Q: The target is a DUF222 domain-containing protein from Actinomycetota: MEAPQHMRALERANLVRLARAELKRAIARGDMEASEVVADCPWETESMTISELLTSQRRWGRTRARKFLMPLSLNENKQLGTLTSRQRRLLATELATRSTSRETLAV

The starting nanobody, numbered sequentially along its chain, is: QLQLVESGGGLVQAGGSLRLSCTASGSVGDQGWFRQGPGKEREFVAVIRIKVGLIYYVDSVKGRFTISRDNAKNTLYLQMNSLKSEDTAVYYCAASLSPREFFDYWGKGTRVTVSS

In silico complex, binder last:
Amino acid sequence: MEAPQHMRALERANLVRLARAELKRAIARGDMEASEVVADCPWETESMTISELLTSQRRWGRTRARKFLMPLSLNENKQLGTLTSRQRRLLATELATRSTSRETLAV
Amino acid sequence: QLQLVESGGGLVQAGGSLRLSCTASGSVGDQGWFRQGPGKEREFVAVIRIKVGLIYYVDSVKGRFTISRDNAKNTLYLQMNSLKSEDTAVYYCAASLSPREFFDYWGKGTRVTVSS
């Protein structure tokens, strides 16, 4: 079998599923920031919902995520890959700001 | 156009080790190893996400295979230890140029045969 020029849809879906699970674990461990995921939107997160991303963070439940999103007027079920540039900047900035505020207060 | 050249395949006895190499002709972002065994669907083996700093392995190789890079040589490696007959496959190196792009660049593959 010759090397293909692209991955098959099922092959991609399987890799995406595994990569997403590993990314969520990295977020939960603190090895990766949710704000960076929003900004970069790597291929495994394109179909990941905002809710899915936010609740991957340690100490973030559905209630906290919903309260965070309310003033941003973002639908929790919107997929990361469908964010406009404006929405992406807003969400990433607000996530980064909240993380910085918590670190500052704890010090 | 980006070219990927694999090497290091061969015949090895079960329990043995091999190290695969993949040299890229230009800048790469994410890279990985994929394999296709006889009569099987192609599967990913190991992926390294350079910007995000994550490495993924398929469950069947965890603890036995290690993916790594030598940035100075622009070379991706796959160290394969404790090889099993089910690891017999053509191994392909693949790359993308950005974290948002899926793997679009592929080598021609290197054959690994594990005999009992």

All structures and binding outcomes here come from computation, and none is measured.

What does L54M do in the binder?

A: It is predicted to be neutral, so the starting design remains the parent. Leu54 rests against the target's helical residues Leu23 and Ala26. Methionine keeps Leu23 and trades Ala26 for Glu22 and Met32, apparently an even exchange between two hydrophobic side chains.

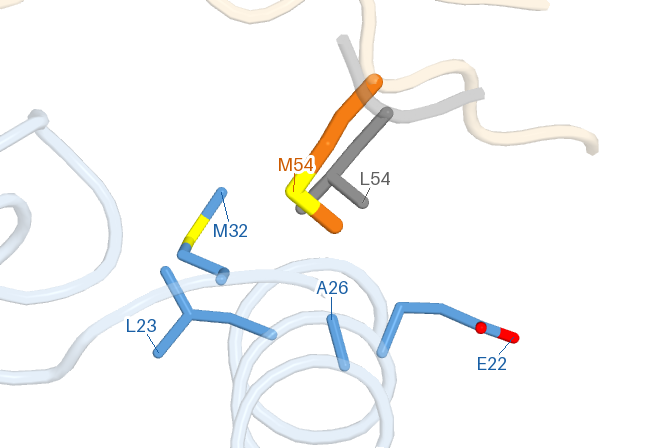
L54M is shown with the old side chain in gray, the new one in orange, and target residues Glu22, Leu23, Ala26 and Met32 in blue. Only one of the repeated predictions is pictured each time, with dashes for its possible hydrogen bonds; the description keeps to bonds found in a majority of the models.

Q: How does F102L fare?

A: It comes out level in the prediction and is not kept. The binder's Phe102 spans target Met7, Arg12, Leu15, Val16 and Trp43. The smaller leucine lets go of Leu15 and Val16, which suggests that the full reach of the ring is dispensable.

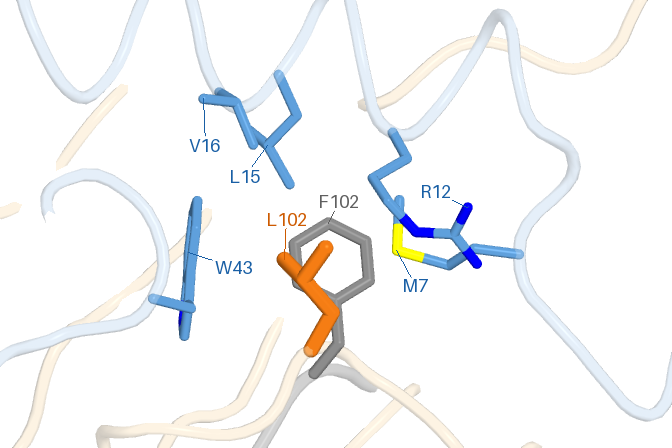
F102L is shown with target Met7, Arg12, Leu15, Val16 and Trp43.

Q: What about S96N?

A: This mutation is predicted to strengthen binding, and the design becomes the parent. Ser96 has no lasting contact with the target, while asparagine just grazes its Trp43. Elsewhere, binder Lys51 loses its packing against target Asp40, and binder Trp106 leaves target Met7. These contacts do not readily explain the gain.

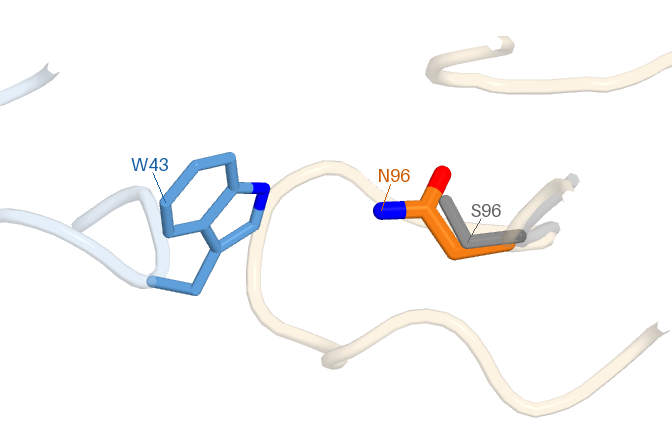
S96N is shown beside target Trp43.

Q: What happens with R49V?

A: It is predicted to weaken binding, so Arg49 stays. The arginine forms a salt bridge with the target's Glu44, whereas valine is short, uncharged and hardly reaches that residue. Losing the charge pair is the likely cost.

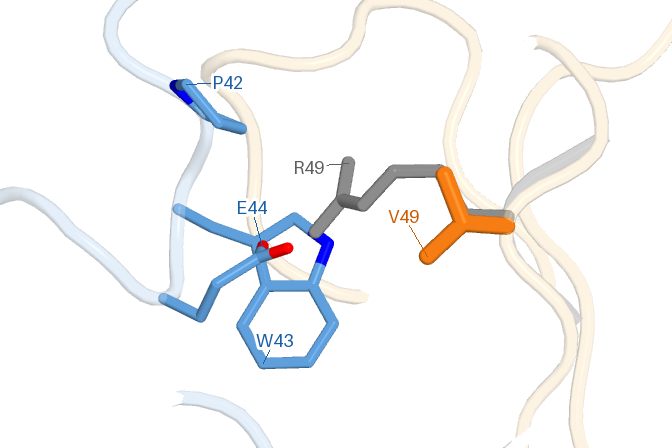
R49V is shown with target Pro42, Trp43 and Glu44.

Q: And F103S?

A: The design comes out behind in the prediction and is dropped. Phe103 lies against target Met7, Leu15 and Trp43, but serine makes no steady contact, and the nanobody shifts on the target. Binder Pro99 loses its backbone hydrogen bond with target Trp43, and binder Phe102 separates from target Arg12 and Trp43.

Binder Leu54 does gain target Met32, but the binder's Arg42 and Lys62 end up near like charges, target Arg8 and Arg25 respectively. A hydrophobic side chain at 103 may help keep the binding loop seated.

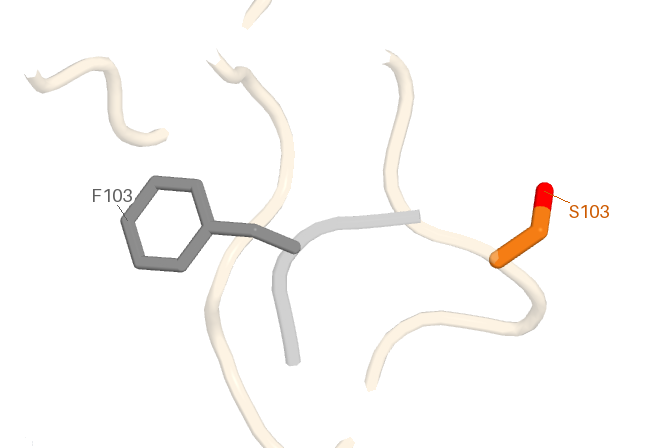
F103S is shown with the old binder superimposed on the new pose.

Q: What do I55K and E101V do together?

A: The pair is predicted to stabilize the complex, and both mutations pass into the parent. Ile55 only brushes target Glu22, and lysine makes no consistent contact. Position 101 skims target Trp43 both before and after.

Packing appears elsewhere, between binder Phe34 and target Leu15, binder Glu41 and target Arg8, and binder Pro99 and target Asp40. Meanwhile target Glu11 loses its contact with binder Phe34 and its salt bridge with binder Arg42, and binder Tyr56 loses its hydrogen bond to target Glu44. A less negative binder may suit the acidic patch around target Asp40 and Glu44, but neither mutation can be credited alone.

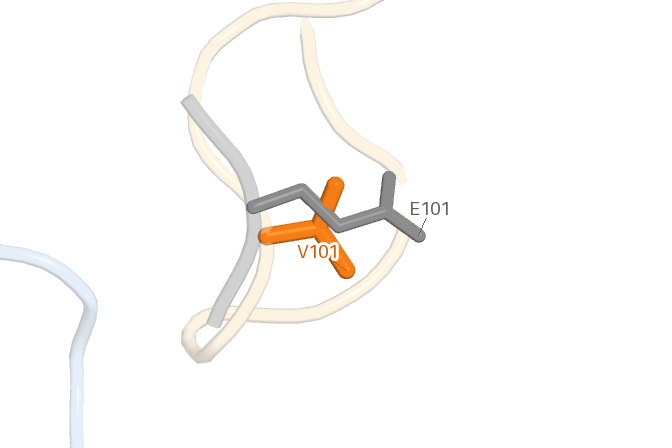
E101V is shown in close-up.

Q: How does F103W compare with that parent?

A: It is predicted to destabilize the complex greatly and is discarded. In this parent, Phe103 leans on target Trp43. Tryptophan keeps that contact and adds target Leu15, while binder Arg49 gains target Pro42 and binder Pro99 loses target Asp40. The contacts do not account for so large a penalty, though the bigger ring may be hard to accommodate.

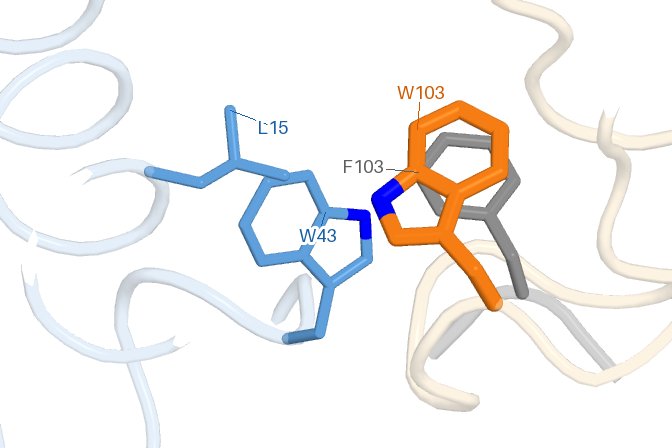
F103W is shown with target Leu15 and Trp43.

Q: What is the effect of P99V?

A: It comes out ahead in the prediction and is carried forward. Like proline, valine touches target Pro42 and makes a backbone-to-backbone hydrogen bond with Trp43, although it gives up Asp40. Binder Arg49 now meets target Pro42, binder Leu54 meets target Leu23, and binder Arg100 hydrogen-bonds to the backbone of target Ala39. Contacts from binder Val47 to target Leu15 and from binder Trp106 to target Ala3 disappear. Removing proline's backbone constraint may let the loop settle more comfortably.

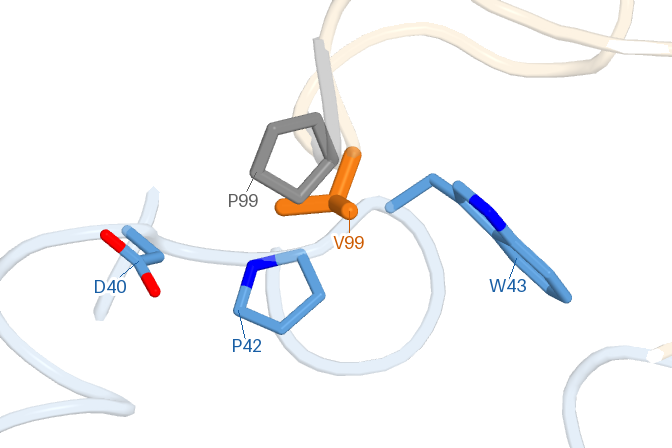
P99V is shown with target Asp40, Pro42 and Trp43.

Q: Where does D30Y land?

A: It is predicted to be deleterious, so the parent keeps Asp30. The aspartate hydrogen-bonds to target Trp43, and tyrosine replaces that bond with packing. Binder Arg49 also loses its salt bridge to target Glu44, and binder Phe103 moves from target Trp43 to Leu15. A new salt bridge from binder Lys62 to target Glu22, which comes with the like charge of target Arg25 nearby, does not appear to compensate.

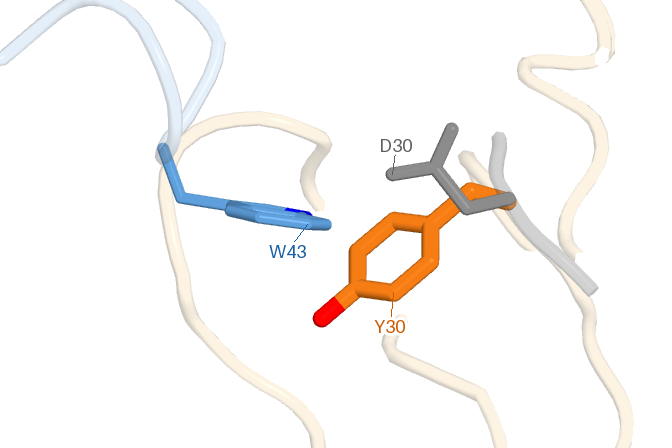
D30Y is shown beside target Trp43.

Q: What does V99L change?

A: Predicted binding is about the same, and Val99 stays. Leucine preserves the contact with target Pro42 and the backbone bond with Trp43, and it also reaches Asp40. Binder Arg100, however, loses its bond to target Ala39. Either aliphatic side chain seems to fit.

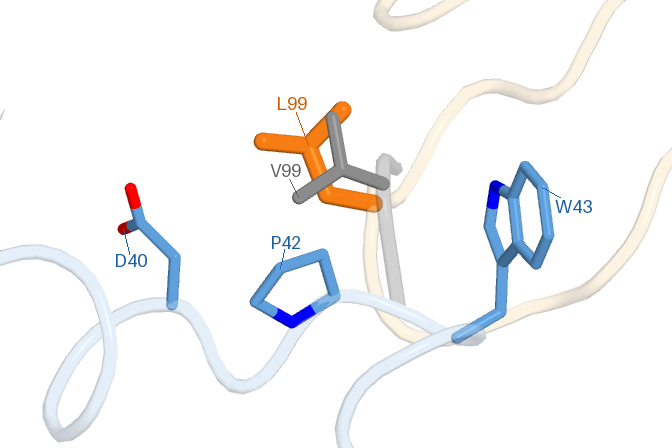
V99L is shown with target Asp40, Pro42 and Trp43.

Q: How about K51S?

A: The mutation is predicted to weaken binding and is left out. Lys51 forms a salt bridge with target Asp40, while serine has neither the length nor the charge to do so and finds no steady partner. Binder Leu54 also slips off target Ala26. As at binder position 49, a positive charge facing this acidic stretch seems to matter.

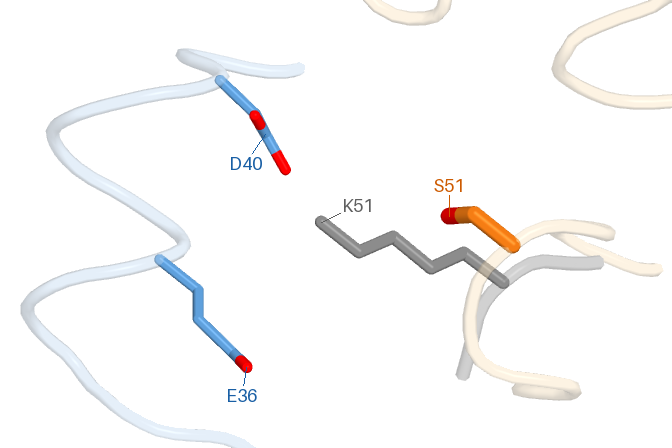
K51S is shown with target Glu36 and Asp40.

Q: And R100K?

A: This design ties with the parent in the prediction, so Arg100 remains. Arginine hydrogen-bonds to the backbone of target Ala39 and Asp40 and lies against Cys41, but it also sits near the target's positively charged Arg88. Lysine retains only the Asp40 bond and avoids Arg88, so lost contacts and reduced repulsion may cancel. Among other shifts, binder Arg42 regains its salt bridge with target Glu11.

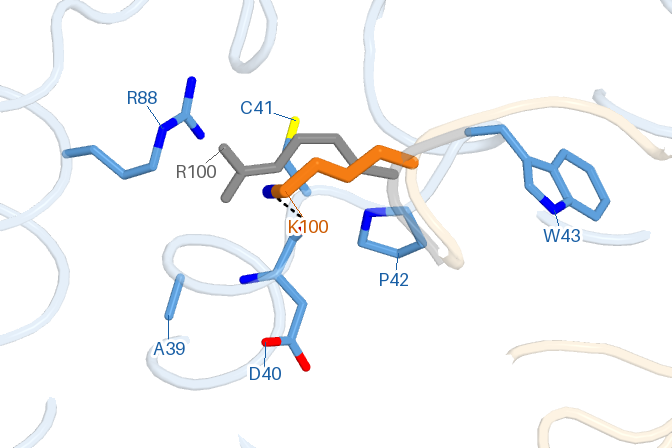
R100K is shown with target Ala39, Asp40, Cys41, Pro42, Trp43 and Arg88.

Q: What comes of K55Y?

A: It is predicted to be neutral, leaving the parent as it is. Lysine and tyrosine each make only glancing contact with target Glu22, and the neighboring binder Leu54 loses target Leu23. Position 55 appears to sit at the rim of the interface, where quite different side chains are tolerated.

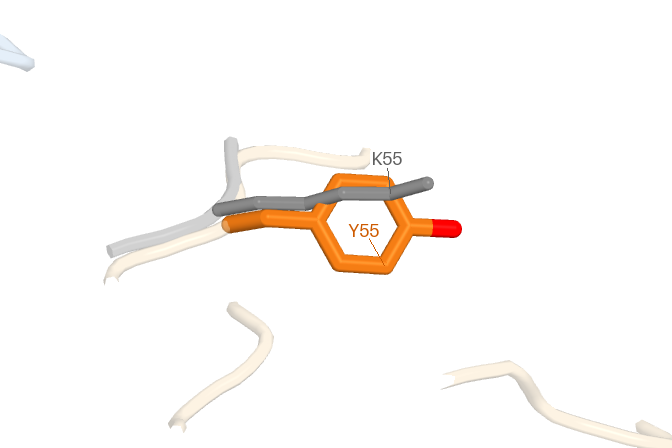
K55Y is shown in close-up.

Q: What about V99W combined with R100F?

A: The design falls far behind in the prediction, and neither mutation is kept. Trp99 retains valine's contact with target Pro42 and its backbone bond with Trp43, and adds Met32 and Asp40. Phe100 cannot make arginine's hydrogen bonds to the backbone of target Ala39 and Asp40, and it only skims the stretch from Asp40 to Trp43. The lost bonds, the bulk of adjacent aromatic rings, or both could be responsible.

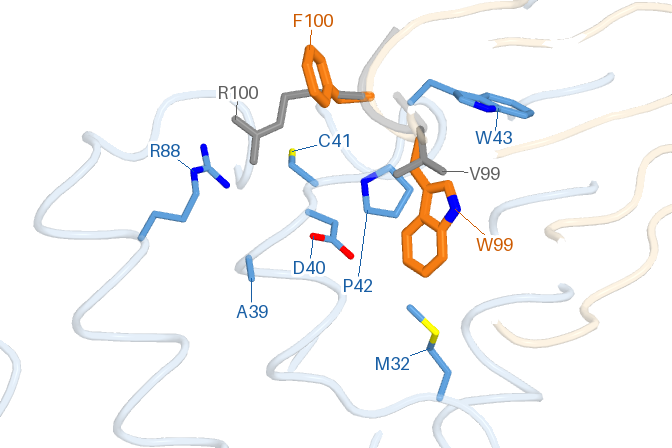
V99W and R100F are shown with target Met32, Ala39 through Trp43, and Arg88.

Q: How do L54N and Y56R fare together?

A: They are predicted to be strongly deleterious, and the parent stands. Asparagine abandons leucine's hydrophobic contacts with target Leu23 and Ala26 and scarcely reaches Met32. Arg56 lies along target Ala19 and Glu22 as tyrosine does, with a salt bridge to Glu44 in place of a hydrogen bond. Binder Phe44 also loses target Leu18. The missing hydrophobic contact at 54 is a plausible cause, but this design cannot separate the mutations.

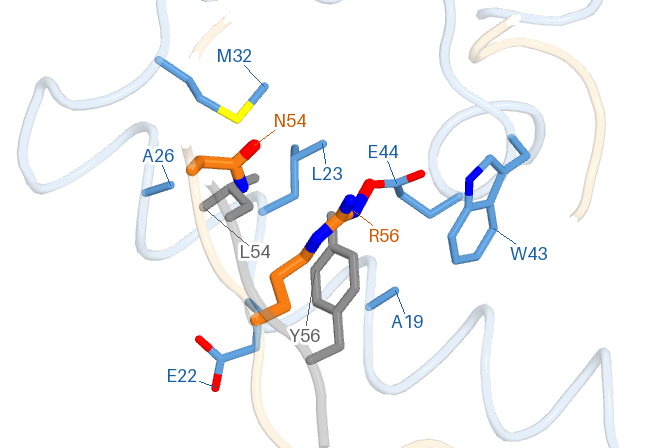
L54N and Y56R are shown with target Ala19, Glu22, Leu23, Ala26, Met32, Trp43 and Glu44.

Q: What does D30L do?

A: It is predicted to weaken binding sharply and is set aside. Leucine touches target Trp43 but cannot replace aspartate's hydrogen bond, and binder Phe103 loses its own contact with that tryptophan. Since tyrosine and leucine both substitute packing and both fall behind, the short polar side chain and its bond seem to be what position 30 contributes.

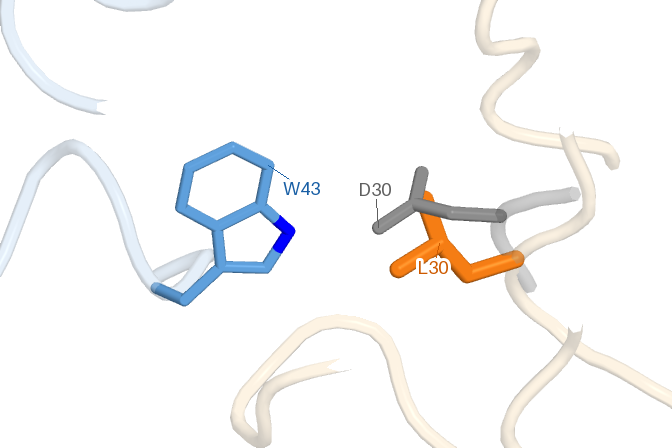
D30L is shown beside target Trp43.

Q: What is the outcome for Y56F?

A: It comes out even in the prediction, and Tyr56 is retained. Phenylalanine still rests on target Ala19 and Glu22, but it lacks the hydroxyl that bonds to Glu44. That hydrogen bond therefore appears to add little.

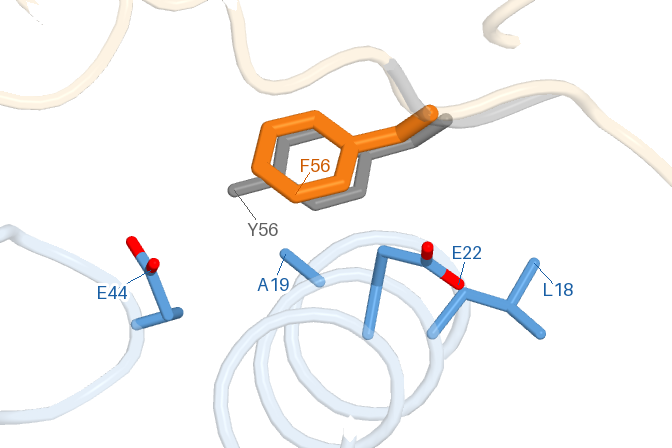
Y56F is shown with target Leu18, Ala19, Glu22 and Glu44.

Q: And F103L?

A: The mutation is predicted to be neutral and is not adopted. Leucine loses phenylalanine's contact with target Trp43 and gains no stable replacement. Among the changes elsewhere, binder Arg42 forms a salt bridge with target Glu11 and binder Arg100 settles against target Asp40. Taken with serine and tryptophan, this suggests that moderate hydrophobic bulk at 103 matters more than any particular target contact.

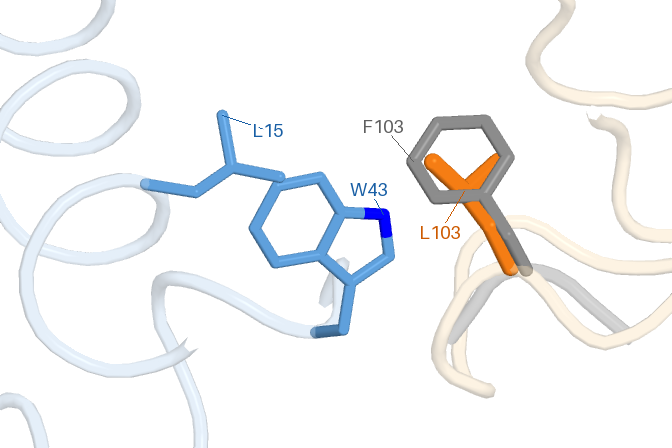
F103L is shown with target Leu15 and Trp43.

Q: How does R100H compare?

A: It is predicted to leave binding about unchanged, so the parent keeps Arg100. Histidine gives up the backbone bonds to target Ala39 and Asp40 and only brushes Asp40 through Trp43 and Glu46. It also removes the like-charge pairing with target Arg88, which may offset the loss. Those bonds thus look dispensable, and their absence alone is unlikely to explain the result for V99W with R100F.

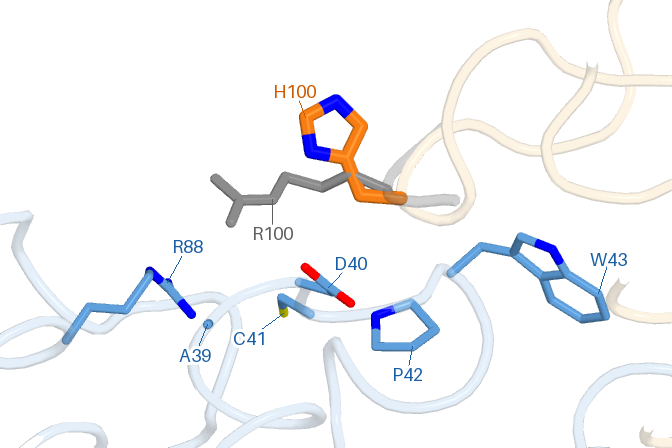
R100H is shown with target Ala39, Asp40, Cys41, Pro42, Trp43 and Arg88.

Q: Which design is best overall?

A: The one carrying I55K, S96N, P99V and E101V comes out far ahead of the start in the prediction, and its interface is modelled with confidence. Its sequence is: QLQLVESGGGLVQAGGSLRLSCTASGSVGDQGWFRQGPGKEREFVAVIRIKVGLKYYVDSVKGRFTISRDNAKNTLYLQMNSLKSEDTAVYYCAANLSVRVFFDYWGKGTRVTVSS

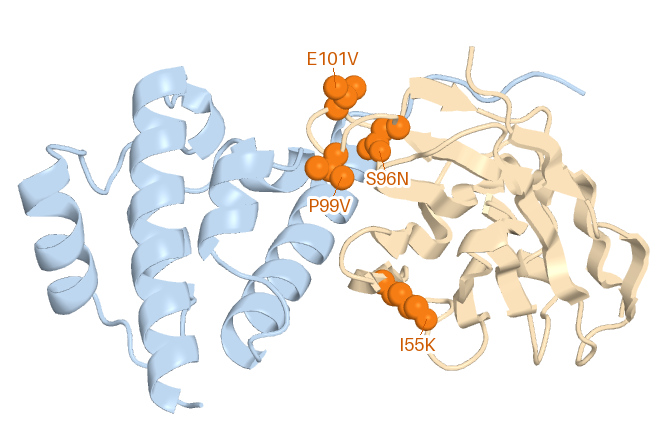
The whole final complex is shown with the target in pale blue, the binder in pale orange, and side chains that differ from the start as orange spheres.

Q: What does this target want from a binder?

A: Around the target's stretch from Asp40 to Glu44, the predictions favor specific polar partners. Binder Asp30 hydrogen-bonds to Trp43, while binder Arg49 and Lys51 pair with Glu44 and Asp40. The backbone of binder position 99 also bonds to Trp43, and valine or leucine suits that position. Asparagine is favored at 96, as is Lys55 together with Val101, although these binder residues make little direct contact.

Along the target's helical surface, the predictions favor hydrophobic side chains: leucine or methionine at binder position 54 near Leu23, tyrosine or phenylalanine at 56 over Ala19 and Glu22, and phenylalanine or leucine at 102 among Met7, Arg12 and Trp43. Position 103 likewise takes phenylalanine or leucine, and 100 accepts arginine, lysine or histidine.

They disfavor removing the positive charge at binder position 49 or 51, trading Asp30 for a larger, more hydrophobic residue, and placing serine or tryptophan at 103. The pairs V99W with R100F and L54N with Y56R are also best avoided. A side chain that touches more of the target does not necessarily strengthen predicted binding.